Designing a minibinder against a YecA family protein

The target is a YecA family protein from Gammaproteobacteria.

Target sequence: MSELPDYEEITRCLGAGVGPEAAAEAHGTLCGLLCAAADDLPGAWIHNTLADAQENPRQLPVNARRTLEALYERSLTSLEGQQMSFAPLLPDDRSALPKRTSALAGWCQGFLYGLAVRGLREFSELDGEIREFLEDMVEISRAELEVEELPSEADETAYAELVEYVRVGVQLMYETVNRGRAVSQSDLIH

Starting binder: MSKEERIDKIQDEFPEKYAKLRKKIRKIRKEIKNEEDPEKIKELKEEAADLFSDLMMEYFDALDKQ

The predicted pose of the binder on its target:
Amino acid sequence: MSELPDYEEITRCLGAGVGPEAAAEAHGTLCGLLCAAADDLPGAWIHNTLADAQENPRQLPVNARRTLEALYERSLTSLEGQQMSFAPLLPDDRSALPKRTSALAGWCQGFLYGLAVRGLREFSELDGEIREFLEDMVEISRAELEVEELPSEADETAYAELVEYVRVGVQLMYETVNRGRAVSQSDLIH
Amino acid sequence: MSKEERIDKIQDEFPEKYAKLRKKIRKIRKEIKNEEDPEKIKELKEEAADLFSDLMMEYFDALDKQ
Repeated sequence: MSELPDYEEITRCLGAGVGPEAAAEAHGTLCGLLCAAADDLPGAWIHNTLADAQENPRQLPVNARRTLEALYERSLTSLEGQQMSFAPLLPDDRSALPKRTSALAGWCQGFLYGLAVRGLREFSELDGEIREFLEDMVEISRAELEVEELPSEADETAYAELVEYVRVGVQLMYETVNRGRAVSQSDLIH
Repeated sequence: MSKEERIDKIQDEFPEKYAKLRKKIRKIRKEIKNEEDPEKIKELKEEAADLFSDLMMEYFDALDKQ
């Protein structure tokens, strides 16, 4: 926890040949799995993330697992916190807007996959607000198609608003679903 | 089929549907890498995005049909 990996450090852990949005996609997938209360974290996520990223998975950096473990711990701590400290892993503001937008789209795609692969069963009983948020995530995952023209100050503002929407929506979704599932391990004692 | 059994089936089938989708998207990304015509690149990107959004919307709709 004393040193938190940034976007470029996670990208290096995934290795050569990954696309520029891969770190965002991996983090989105983790957060979707967390919102789905997956019980095989972080091991399965780390394994799948590294396997999916590499042509030669046996040649990964020695610190790759530890770096992904640190990202997992930060993400879980942030989502469980009361301070709304959660943030999606994205390139910082020094990166060009097309790169940031592509990463945000990848993040949303990963999130939706992580939710879906472990189950959206409980969401079919929620009101339309959760469904609407998930549909908005699908639309945001398409956002790179709209930015490839000339970026403007309005485009920067729109990007920042989308990131904030994702940040708040994922936090609320985590709280809505995982508070009802927070005792699932204790249910095994039942 | 009961509601619970239908949801279980949808949930069980999703990983394979997504895996097939990922294969299609990877092929499209390879075509984009080798394509030089900006109009065709835009069309290929739209195709990949549509494949993903269509799968997710189908999945959401299937869960809502209770």

All structures and outcomes here are computed, and no statement about binding has been tested by experiment.

Round 1 tries F14L/Y18I in the binder's first helix, where Phe14 rests against the target's Tyr113, Ala116 and Val117, and Tyr18 against Tyr113. The pair is expected to hurt, so the starting design remains the template, the best design so far. Ile18 still meets Tyr113, but Leu14 keeps only Ala116. The smaller side chains probably cover this hydrophobic patch less well.

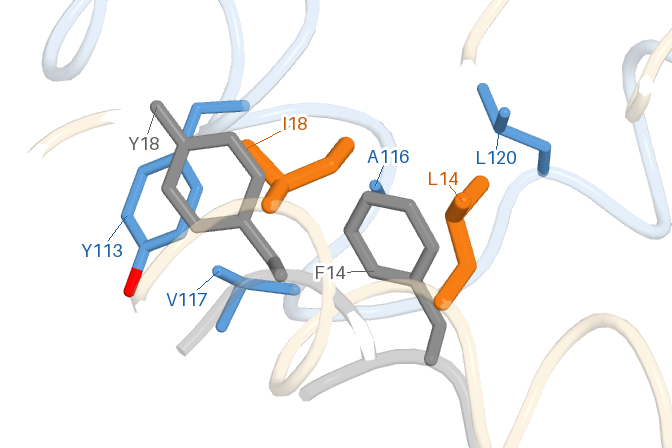
F14L/Y18I beside the target's Tyr113, Ala116 and Val117, with old side chains gray, new ones orange and target residues blue. The close-ups each come from a single predicted structure, whose polar contacts are dashed; a bond that most other predictions lack is treated as absent in the text.

Round 2 tests R22N/F52Y. The binder's Arg22 forms a salt bridge with the target's Asp52, while its Phe52, in the second helix, packs against the target's Gln109 and Leu112. The combination is predicted to be damaging and is dropped. Tyr52 keeps both partners, whereas the short, neutral Asn22 finds no stable contact. Either the lost bridge or the added hydroxyl could be responsible.

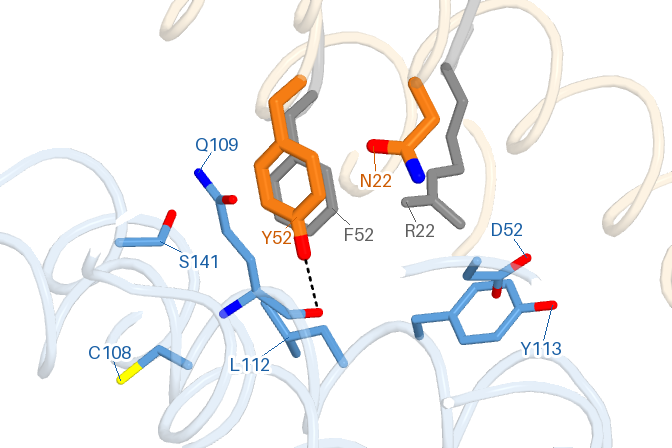
R22N/F52Y with the target's Asp52, Gln109 and Leu112.

In round 3, D61E lengthens a binder aspartate that pairs with the target's Arg131. This is predicted to be tolerated, without gain, and the template stands. Glu61 has no lasting contact, which suggests the bridge was dispensable, perhaps because the binder's Asp64 also pairs with Arg131.

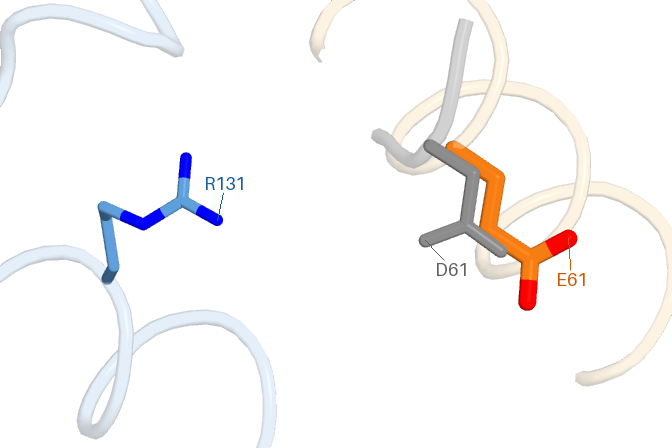
D61E beside the target's Arg131.

Round 4 brings R29H/F60W. The binder's Arg29 only grazes the target's Glu21 and Gln109, and Phe60 lies against the target's Arg131, Leu134 and Glu135. Together the substitutions are expected to hurt badly, and neither is kept. The variant cannot be placed reliably on the target. Tryptophan may be too bulky for the site, though His29 could share the blame.

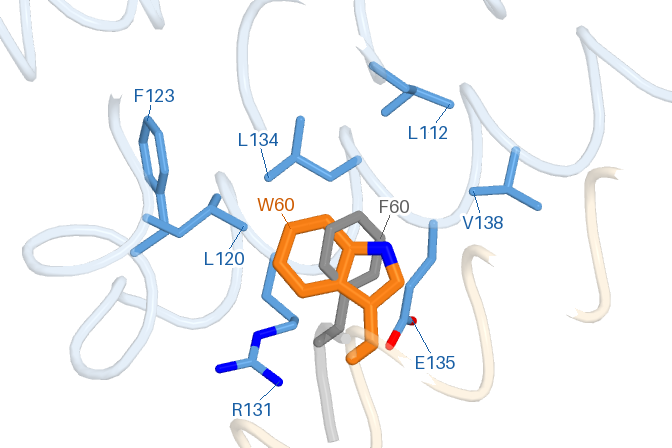
F60W among the target's Arg131, Leu134 and Glu135.

Round 5 makes Y18L/K33S, replacing the binder tyrosine that touches the target's Tyr113 and a lysine with no regular partner. The prediction is advantageous, and this design becomes the template. Leu18 holds on to Tyr113, and Ser33 brushes the target's Pro20. The binder also shifts: its Ala19 reaches Tyr113, its Arg22 meets the target's Glu25, and its Phe14 trades Tyr113 for the target's Leu120. Smaller side chains may let the helix settle better, but neither substitution can be credited separately.

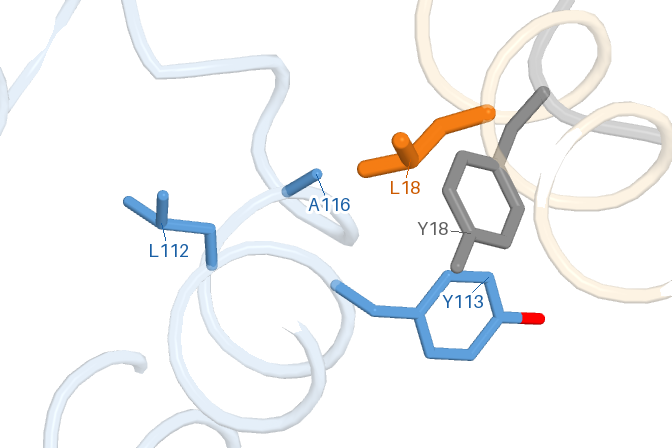
Y18L beside the target's Leu112, Tyr113 and Ala116.

Round 6 introduces P38K at a binder proline with no consistent target contact. It is expected to hurt and is set aside. Lys38 has no steady partner either, yet the new contacts of the binder's Phe14, Ala19 and Arg22 disappear as others form. The effect seems indirect, and the contacts do not establish its cause.

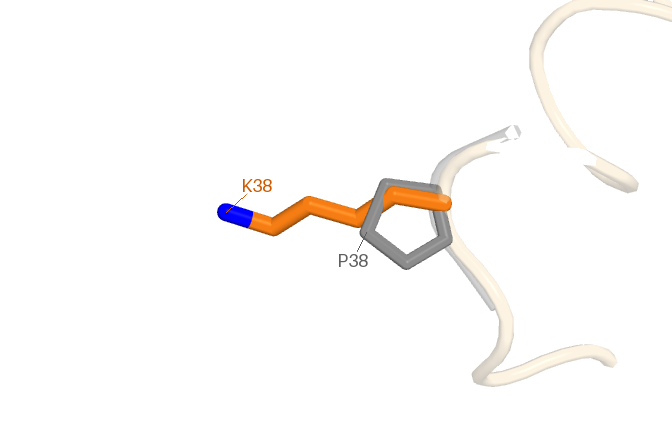
P38K, with the old binder laid onto the new pose and no target residue near enough to draw.

Round 7 tries R22Y. In the current template, Arg22 lies against the target's Glu25, Thr29 and Tyr113, with a salt bridge to Glu25 and a hydrogen bond to Thr29. Tyrosine is predicted to be tolerated but no better, so arginine stays. Tyr22 hydrogen-bonds to Glu25 and packs against it, Gln109 and Tyr113. A positive charge is apparently unnecessary here.

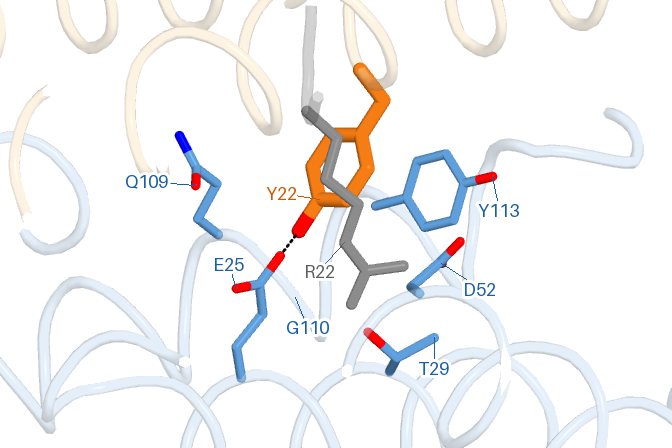
R22Y with the target's Glu25, Thr29, Gln109 and Tyr113.

Round 8 combines R29Q/L63H. The binder's Arg29 now bridges to the target's Glu21 and Glu144, and Leu63 leans on the target's Arg121. The result is predicted to be severely damaging, leaving the template as it was. The binder shifts, Gln29 has no stable partner, and His63 only skims the target's Leu120, Phe123 and Ser124. Removing a charge near acidic residues and making a hydrophobic contact more polar are both plausible costs.

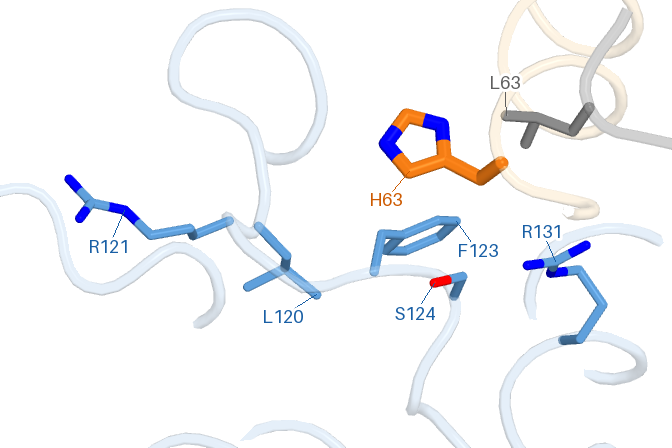
L63H near the target's Leu120, Arg121, Phe123 and Ser124.

In round 9 the substitutions are A49V/F52V. The binder's Ala49 sits against the target's Arg142 and makes a backbone hydrogen bond with it, while Phe52 contacts the target's Gln109, Leu112 and Val138. These are expected to hurt greatly and are discarded. No dependable pose emerges. Valine might crowd the alanine site while underfilling the phenylalanine site, and its branching is also unfavorable in helices.

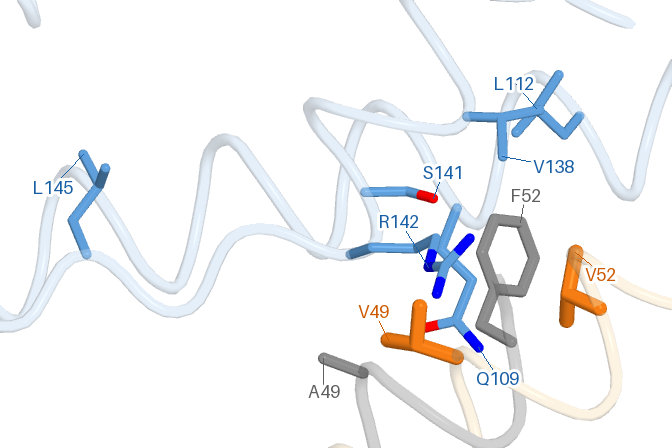
A49V/F52V with the target's Gln109, Leu112, Val138 and Arg142.

Round 10 tests K45Y/Y59R. The binder's Lys45 pairs with the target's Glu144. Its Tyr59 packs on the target's Leu120 and hydrogen-bonds to the backbone of Leu120 and Arg121. The prediction is again very damaging, and the template is retained. With the pose uncertain, one can only suggest that losing a salt bridge or putting a charge beside Leu120 is costly.

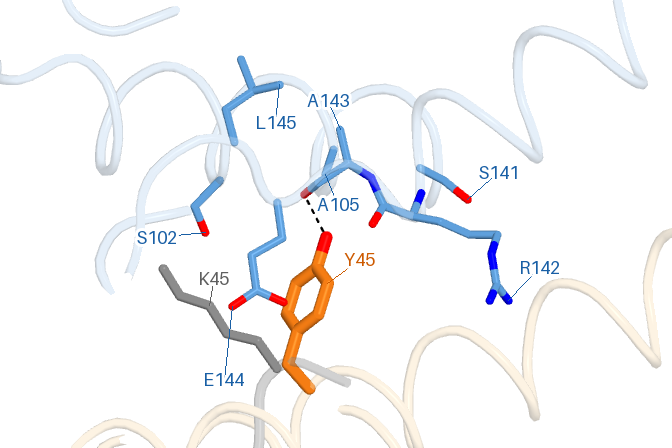
K45Y near the target's Arg142, Glu144 and Leu145.

Round 11 pairs R22H/F52Y, altering the binder arginine that bridges to the target's Glu25 and the phenylalanine against the target's Gln109, Leu112 and Val138. This is expected to hurt considerably and is not adopted. His22 still touches Glu25 and Tyr113. Tyr52 gains hydrogen bonds to the backbone of Gln109 and Tyr113 but loses Val138, and the binder's Ala49 loses its bond to Arg142. Both variants with Tyr52 fare poorly, hinting that its hydroxyl fits badly, although both also change position 22.

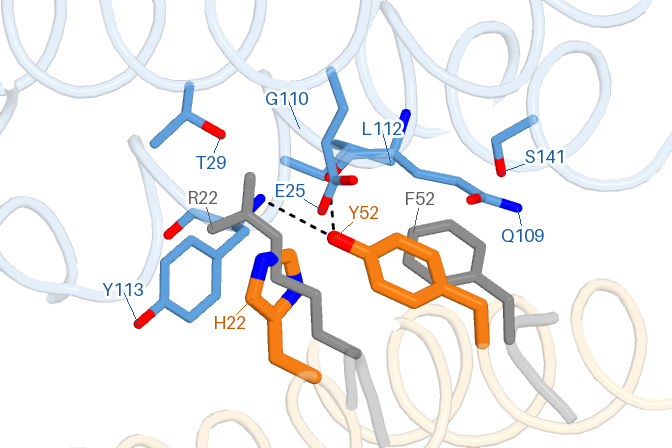
R22H/F52Y with the target's Glu25, Gln109, Leu112 and Tyr113.

Round 12 puts L18R at the binder leucine resting on the target's Tyr113. On its own, this substitution is predicted to be highly damaging, so leucine stays. The model finds no convincing placement for the binder. A long, charged side chain probably cannot be accommodated against this largely nonpolar surface.

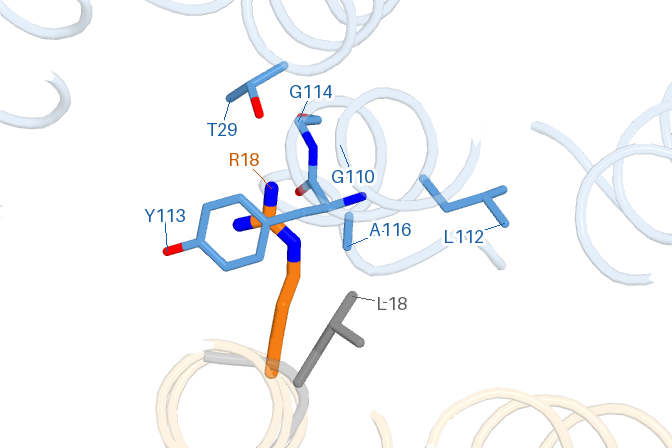
L18R, laid onto the earlier design's pose, beside the target's Leu112, Tyr113 and Ala116.

Round 13 tries R22M, replacing the binder arginine that contacts the target's Glu25, Thr29 and Tyr113. Methionine is expected to help and enters the template. Met22 packs against Glu25, Gln109 and Tyr113 without the arginine's polar bonds, and the binder's Lys45 loses its bridge to the target's Glu144. Tyr22 reached the same partners without benefit, so methionine's advantage may lie in a flexible, nonpolar chain that fits more closely.

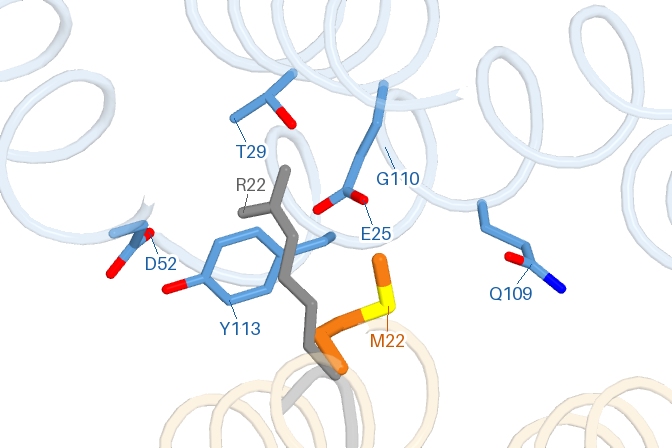
R22M with the target's Glu25, Gln109 and Tyr113.

Round 14 makes P15I/S53N. The binder's Pro15 touches the target's Ala116 and Val117, and Ser53 hydrogen-bonds to the target's Arg142. The pair is predicted to be advantageous, and both are carried forward. Ile15 contacts only Ala116, while Asn53 packs against Val138 and Arg142. The binder's Arg29 swaps its bridge to the target's Glu144 for one to Glu25. Removing a proline may regularize the first helix, though the pair does not isolate that effect.

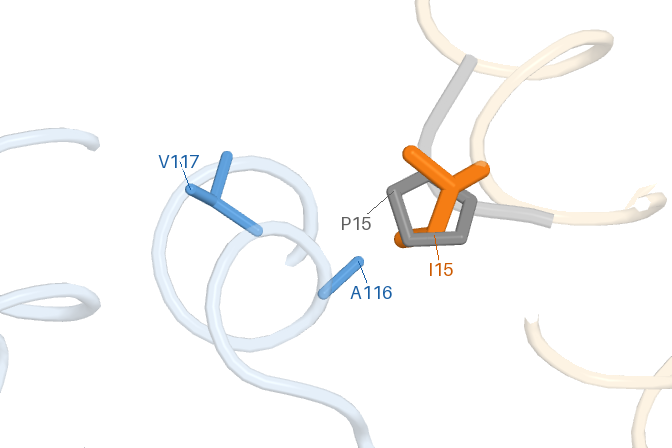
P15I beside the target's Ala116 and Val117.

Round 15 tests P38K/N53S, changing the binder proline that lacks a steady contact and the asparagine against the target's Val138 and Arg142. The combination is predicted to be tolerated, with no net change, and the template stands. Ser53 regains its hydrogen bond to Arg142, and Lys38 this time bridges to the target's Glu149. Asn53 may therefore matter little, unless the two substitutions offset each other.

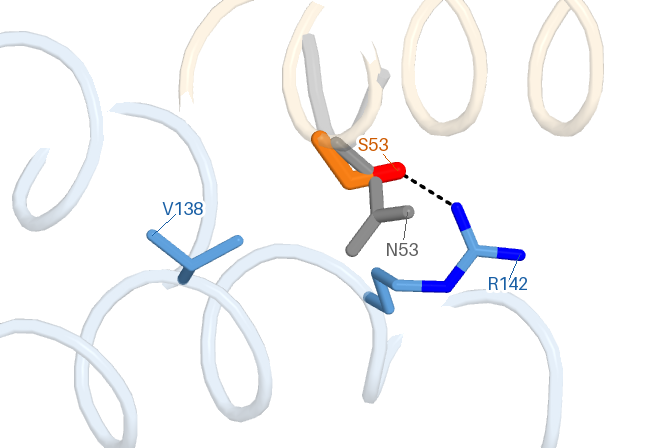
N53S with the target's Val138 and Arg142.

The best design is the template from round 14, carrying P15I/Y18L/R22M/K33S/S53N. Its interface is modelled with confidence and predicted to be far better than the starting one.

Final binder: MSKEERIDKIQDEFIEKLAKLMKKIRKIRKEISNEEDPEKIKELKEEAADLFNDLMMEYFDALDKQ

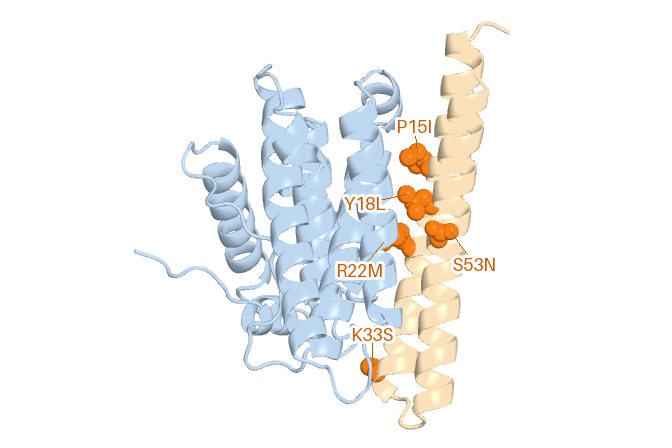
The final complex, with the target pale blue, the binder pale orange and side chains that differ from the start as orange spheres.

The predictions favor a hydrophobic center on this target. On the binder's first helix, Phe14, Ile15, Leu18, Ala19 and Met22 cover the target's Tyr113, Ala116 and Leu120. The evidence from single substitutions is for methionine at 22 and against arginine at 18. On the second helix, the favored design keeps Phe52 and Met56 against the target's Leu112 and Val138, a small Ala49 by Arg142, Tyr59 on Leu120 and Phe60 by Arg131.

Around this center, the models favor complementary charges. The binder's Glu4 and Asp8 meet the target's Arg121, Asp50 meets Arg142 and Asp64 meets Arg131, while the binder's Arg26 and Arg29 face the target's acidic Glu21, Glu25 and Asp52. Changes to approach with caution, all seen only in pairs, are shrinking binder Phe14 or Phe52, adding a hydroxyl at 52, enlarging Ala49 or Phe60, replacing Arg29 or Lys45, and putting arginine at 59 or histidine at 63.